The target was macrophage migration inhibitory factor (MIF) from Limosilactobacillus: MPFIMSRVNIKISKNKELMLKKRLGLAIANVPGKSEKVLMVGFQDNYPLYLRGNGNEPLAYIEVSIFGTESHTGYEGLNTDITKAFYDILGIQPDHLYIKYDDISSWGVQGEYIDRRDYL

The starting design was a 66-residue minibinder: MPKNLTRRQVIRRMKSIVKRAETADAAERRELLAEMREVFRQANLSPKEQERIFDQYIDRLFAGPT

The two are predicted to dock like this:
């Protein structure tokens, strides 16, 4: 189960938010066994960000949390597709975007608590 | 119990579990999770092979329509 949380220092219109949601849903499929069917996405716009001490240009900080993958298969394609989605839709340059990838060992989903280690 | 399930048998069991999960309620899904856990306990696989199979199938337990 993946969660993608995006913080940007510009306003996201509702139309662009829905376009990003769709592109992130396509992007997660780069990771084997992952799909939009169990993907959650969140957005924070107008979020204060500074890169190299500068906040005057469009910036993004994106957190990708994935339960059930430590091989990182498909992460390069995922990284490329996220970067391109934010460039195409918001005009955020690739060198103005950070993406963090967290491997999550436990997850609450549909009322179940799952520790991945109990299955390995 | 002995670790005697082959890779093919584990995959067959995973496919059966995720198919039944498509129409499972919360109580049935909990039982399917327990069954998945037991399959891996019986698996004669390396830790890396078990990891790959778990990562491939775990989301499908929860991907059914709601």
């Amino acid at each position: 189960m993946p969660f993608i949380m995006s913080r940007v220092n510009i306003k996201i219109s509702k139309n662009k938010e829905l376009m990003l949601k769709k592109r992130l849903g396509l992007a997660i499929a780069n990771v084997p066994g992952k799909s939009e069917k169990v993907l959650m996405v969140g957005f924070q716009d107008n979020y204060p960000l500074y890169l190299r001490g500068n906040g005057n240009e469009p910036l993004a900080y994106i957190e990708v949390s994935i339960f059930g993958t430590e091989s990182h298969t498909g992460y390069e394609g995922l990284n490329t597709d996220i970067t391109k989605a934010f460039y195409d839709i918001l005009g955020i340059q690739p060198d103005h975007l950070y993406i963090k990838y967290d491997d999550i060992s436990s997850w609450g989903v549909q009322g179940e608590y799952i520790d991945r280690r109990d299955y390995l | 119990m002995p670790k005697n399930l082959t890779r093919r048998q584990v995959i067959r069991r995973m496919k059966s579990i995720v198919k039944r999960a498509e129409t499972a309620d919360a109580a049935e899904r909990r039982e399917l999770l327990a069954e998945m856990r037991e399959v891996f306990r019986q698996a004669n696989l390396s830790p890396k092979e078990q990891e790959r199979i778990f990562d491939q199938y775990i989301d499908r337990l929860f991907a059914g329509p709601t």

The site on MIF combined strand residues M1, F67, V109, E112 and I114 with a helix bearing R116, D118 and Y119. Loops contributed P32 to K34, K37, V38, G68 to E70, Q110 and L120. The binder met this surface mainly through its second and third helices. All structures and outcomes described here were computed, and remain predictions unverified by experiment.

The first mutant carried Q50N, shortening a helix 3 glutamine that grazed target Y119 and L120. Swapped into the starting design, it left predicted binding essentially unaltered and was not kept. N50 rested against target L120, but exchanging one amide for another apparently mattered little.

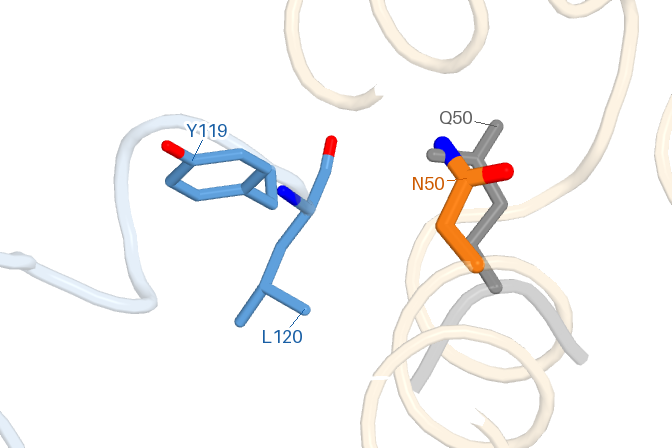
Q50N beside target Y119 and L120, with the old side chain in gray, the new one in orange and target residues in blue. Dashes in these pictures mark polar contacts in a single prediction; the description keeps to bonds found in a majority of the models.

In D55S+I58Y, the original aspartate had lain against target G68 and T69 and formed a salt bridge with R116, while the isoleucine had brushed target M1, K34, F67 and I114. The model estimated that the pair diminished binding. Y58 packed against target F67 and I114, but S55 made only glancing contacts. Losing the salt bridge or accommodating the larger ring could have been responsible.

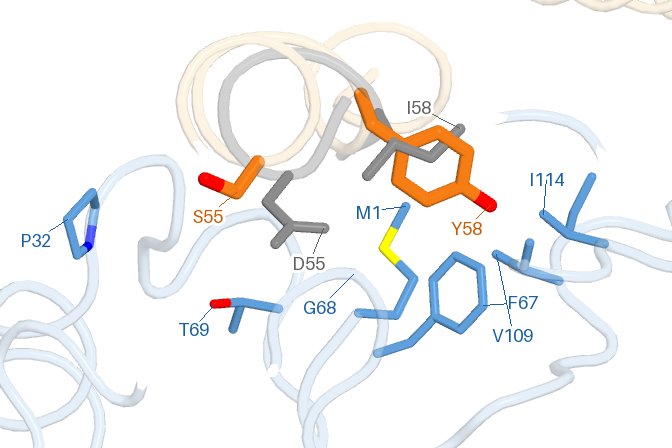
D55S+I58Y with target F67, G68, T69 and I114.

L33Y+I58V changed the same isoleucine and a helix 2 leucine seated on target E112, I114 and Y119. Predicted binding suffered greatly. Y33 traded packing on target Y119 for a hydrogen bond to it, and V58 met target F67. Binder R37 lost its own hydrogen bond to Y119, and binder R30 its packing on target E112, suggesting that the bulky tyrosine disturbed its neighbors.

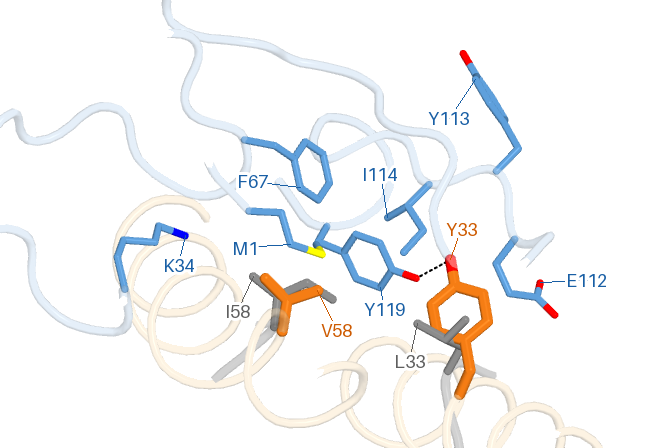
L33Y+I58V with target F67, E112, I114 and Y119.

R37V removed the helix 2 arginine that lay along target D118 and Y119 and hydrogen-bonded to the latter. With valine introduced, binding was expected to weaken. V37 still touched Y119, but the hydrogen bond and the D118 contact were gone, so the position probably benefited from arginine's reach and polar tip.

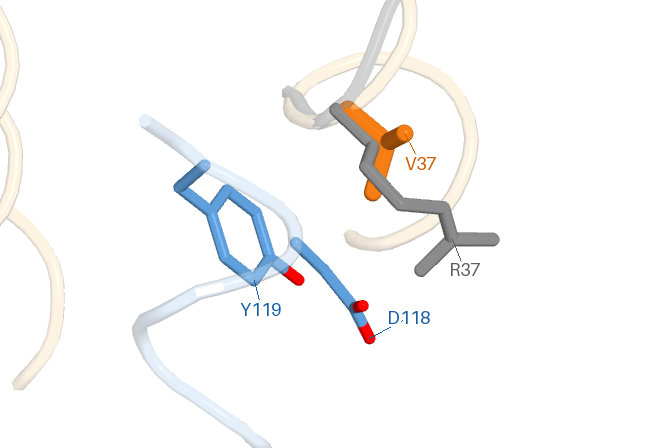
R37V with target D118 and Y119.

D55H placed histidine where aspartate had paired with target R116. Following this replacement, MIF was predicted to be bound about as well as by the starting design, which remained the best design so far. H55 kept the packing on target G68 and T69 and hydrogen-bonded to target K34, while binder E51 gained a hydrogen bond to T69. These contacts may have offset the missing salt bridge.

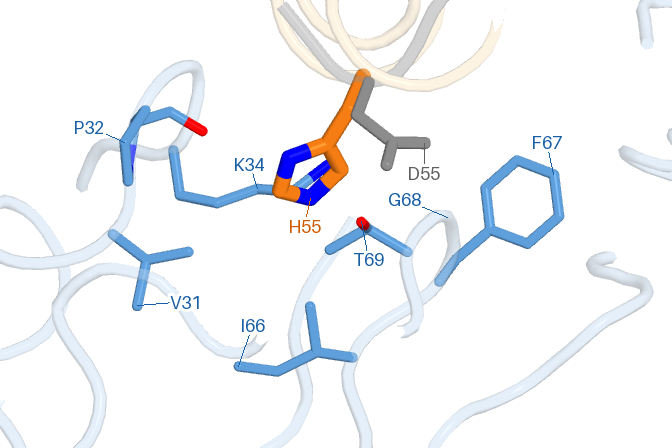
D55H with target K34, G68 and T69.

L33R+F40N replaced two hydrophobic helix 2 residues, both in contact with target Y119. Together, the changes impaired modelled binding. R33 formed a salt bridge with target E112 but left I114 and Y119, while N40 stayed on Y119 and hydrogen-bonded to its backbone. Binder R29 also lost its hydrogen bond to target Q110. New polar bonds must repay the cost of shedding water, and these probably did not make up for the lost contacts.

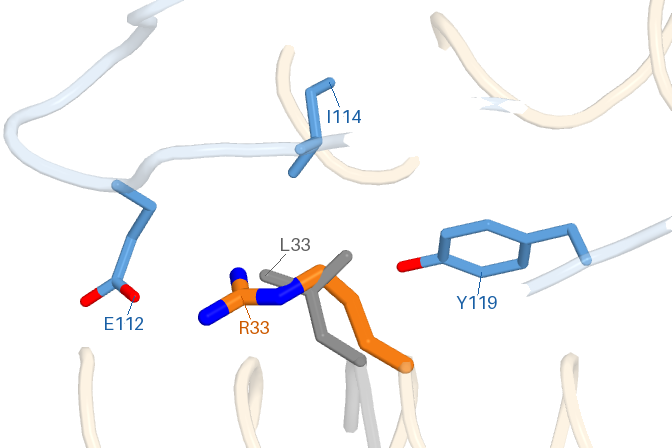
L33R with target E112, I114 and Y119.

F54M+F62L removed two rings from helix 3. F54 had sat against target F67, R116 and Y119, and F62 against target M1, V109, Q110 and I114. The model estimated a large loss of binding. It could not place this mutant reliably on MIF, so no contacts explained the result, although at least one ring seemed important.

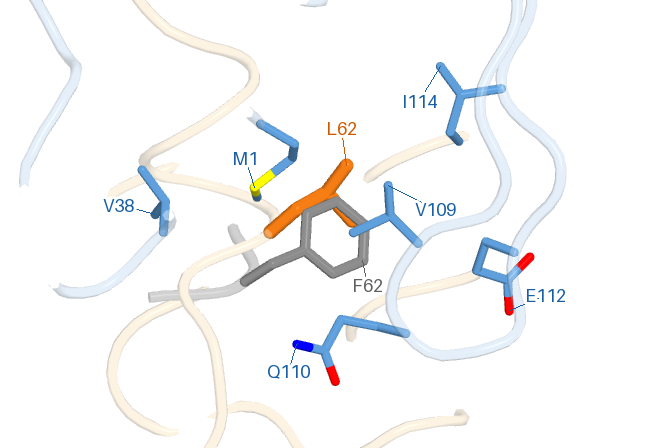
F62L with target M1, V109, Q110 and I114.

I58M+F62V exchanged the lightly engaged isoleucine and the second of those rings. Computed binding suffered. M58 reached target I114 and Y119, and V62 kept the backbone hydrogen bond to target Q110 but no longer packed against that residue. Binder D55 also lost its salt bridge. Valine may have filled the ring's space poorly, though its effect was not separated from that of methionine.

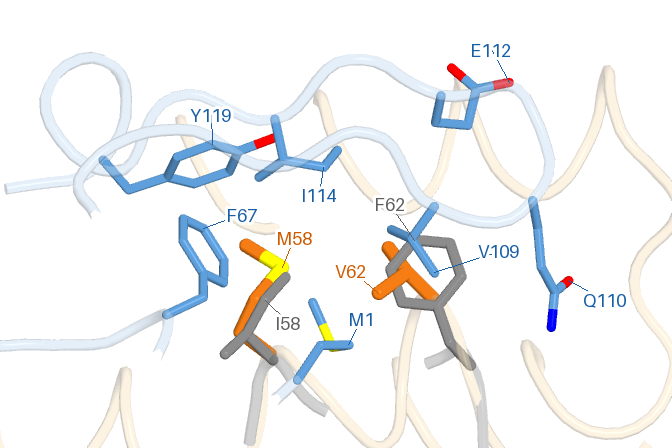
I58M+F62V with target M1, V109, Q110, I114 and Y119.

F40E altered only the phenylalanine of helix 2 that leaned on target Y119. With glutamate there, binding was predicted to weaken. E40 still touched Y119, so the likely difference lay in the kind of contact: a carboxylate is costly to shield from water and offers a tyrosine less nonpolar surface than a phenyl ring does.

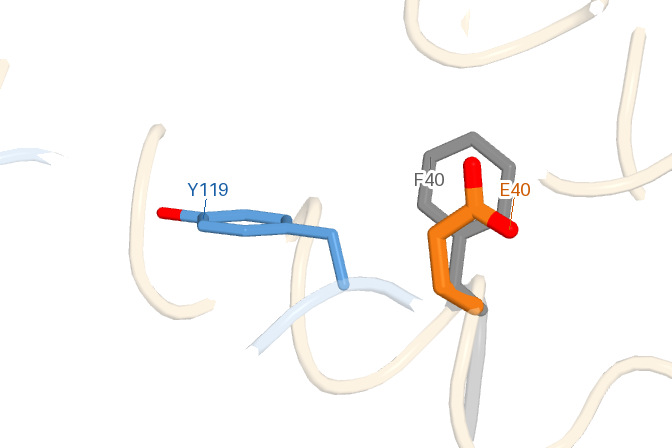
F40E with target Y119.

E51V+F54M replaced the ring at 54 and a helix 3 glutamate that touched target L120 and formed a salt bridge with R116, close to the like charge of target E70. Afterward, MIF was expected to be bound less well than by the best design so far. V51 packed on E70 and L120, and M54 on target F67 and Y119, but neither engaged R116. That loss offered a plausible cause, although binder R37 also changed partners.

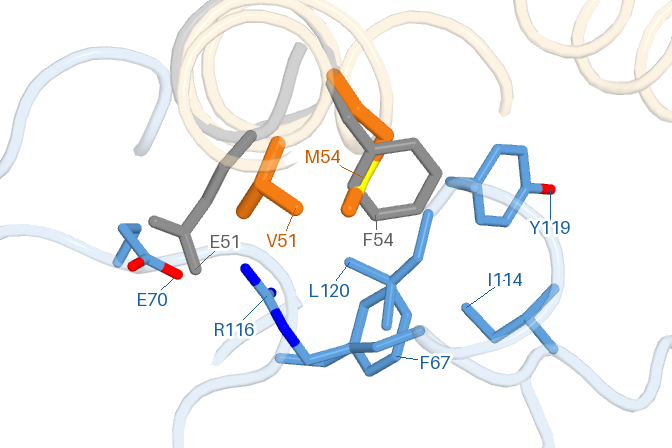
E51V+F54M with target F67, E70, R116, Y119 and L120.

D55S+F62Y again removed the aspartate paired with target R116, and added a hydroxyl to the ring lying on target M1 and V109. The changes did not appreciably alter predicted binding and were not retained. Y62 preserved the ring's packing partners, though not its backbone hydrogen bond. S55 rested on target T69, to which binder E51 now hydrogen-bonded. Serine thus seemed tolerable, casting suspicion on I58Y in the earlier pairing.

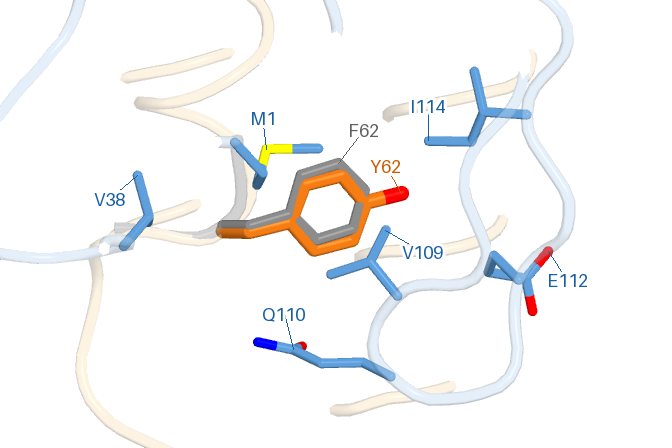
F62Y with target M1, V109, Q110 and I114.

R29T+F62L changed two residues that hydrogen-bonded to target Q110, one from helix 2 and one from helix 3. By the model's estimate, binding fell sharply. T29 scarcely reached Q110, and L62 kept the backbone bond but ceased to pack there. Neither replacement was tested alone, but every mutant lacking an aromatic ring at 62 had fared worse, consistent with a preference for a broad, flat side chain.

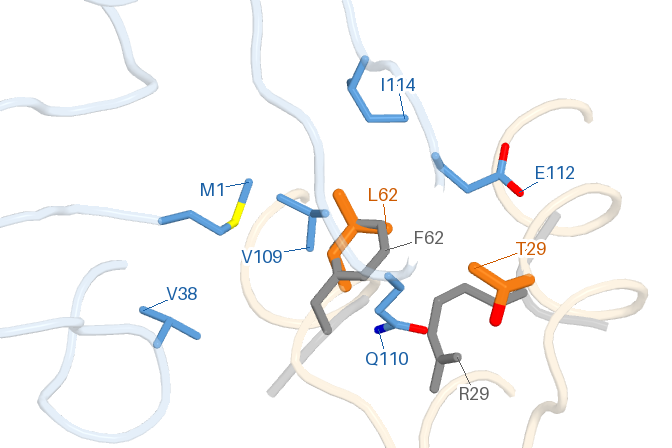
R29T+F62L with target M1, V109, Q110 and I114.

Q50I+Q56L replaced two helix 3 glutamines, the first skimming target Y119 and L120 and the second target P32 and G33. Predicted binding improved, and this mutant became the best design so far. I50 packed on L120 and L56 on P32, while binder F62 gained contact with target E112. Matching nonpolar side chains to leucine and proline probably helped, although the share of each replacement was unknown.

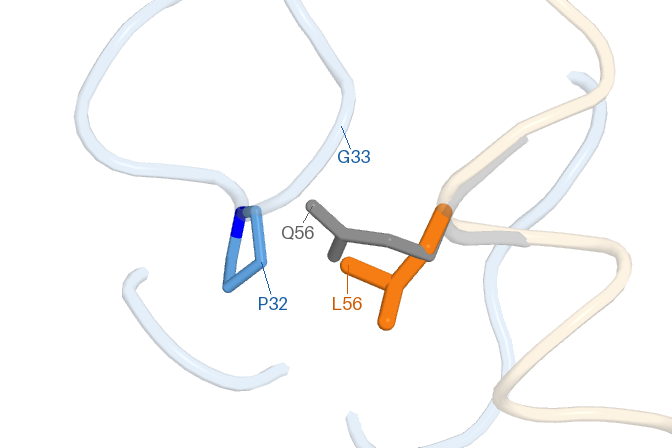
Q56L with target P32 and G33.

On that background, R7L+E51A changed a helix 1 arginine with no steady hold on MIF and the glutamate near target E70 and R116. MIF was then predicted to be bound better than by the best design so far, and both replacements were carried forward. L7 made no lasting contact, and A51 packed on target L120. Relief of repulsion from E70 may have outweighed the lost salt bridge, though an indirect effect of L7 remained possible. Valine had also removed this charge, but it was bulkier and had come with F54M.

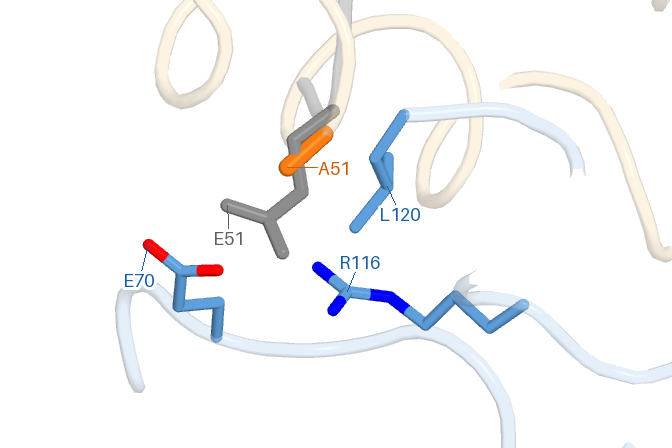
E51A with target E70, R116 and L120.

P47R replaced a helix 3 proline that only brushed target L120. Swapped into the best design so far, it boosted computed binding and was kept. R47 packed on L120 and formed a salt bridge with target E70. These gains apparently exceeded the cost of approaching the positive charge of target R116.

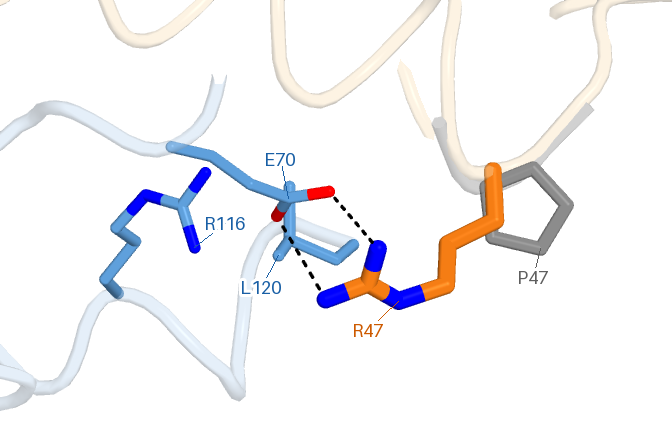
P47R with target E70, R116 and L120.

I50F+L56E changed the two aliphatic residues resting on target L120 and P32. The model estimated that binding was greatly diminished, and the pair was dropped. F50 spread across target R116, Y119 and L120, while E56 exchanged packing on P32 for a hydrogen bond to the backbone of target G33. Binder R37 lost its hydrogen bond to Y119, and binder A51 shifted from L120 to target E70. Crowding by the ring, loss of the proline contact, or both could have been responsible.

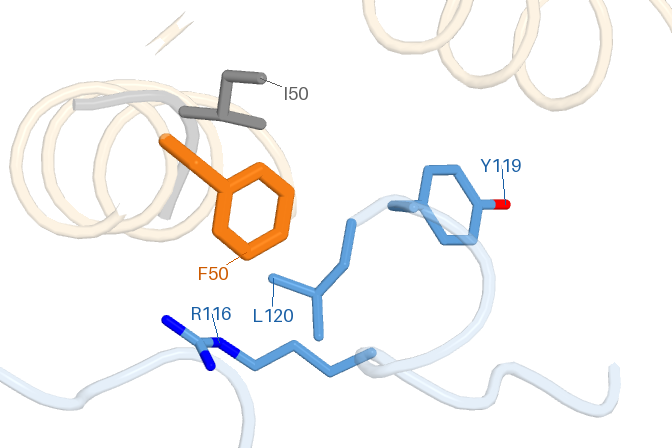
I50F with target R116, Y119 and L120.

The best design overall carried R7L+P47R+Q50I+E51A+Q56L and was predicted, with a confidently modelled interface, to bind far better than the start: MPKNLTLRQVIRRMKSIVKRAETADAAERRELLAEMREVFRQANLSRKEIARIFDLYIDRLFAGPT

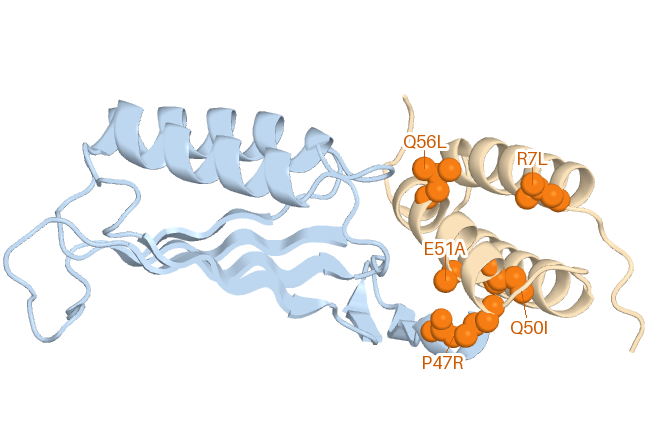
The final complex, with the target in pale blue, the binder in pale orange and side chains that differ from the start as orange spheres.

Taken together, the predictions favored a binder that kept a hydrophobic center: leucine at 33 against target I114, phenylalanines at 40 and 54 around target Y119, and an aromatic ring at 62 over target M1, V109, Q110 and I114. They also favored arginine at 37, reaching target D118 and Y119. Of these, only positions 40 and 37 were tested singly. Binder R29, R30 and D59 supplied polar links to target Q110, E112 and K34 in the final design, while position 55 accepted histidine or, alongside F62Y, serine.

Along helix 3, the favored combination was arginine at 47 facing target E70, a small uncharged residue at 51, and aliphatic side chains at 50 and 56 against target L120 and P32. The predictions argued against polar or charged residues at 40, a short side chain at 37, and combinations that removed the rings at 54 or 62, enlarged residue 33, or joined a ring at 50 with an acid at 56.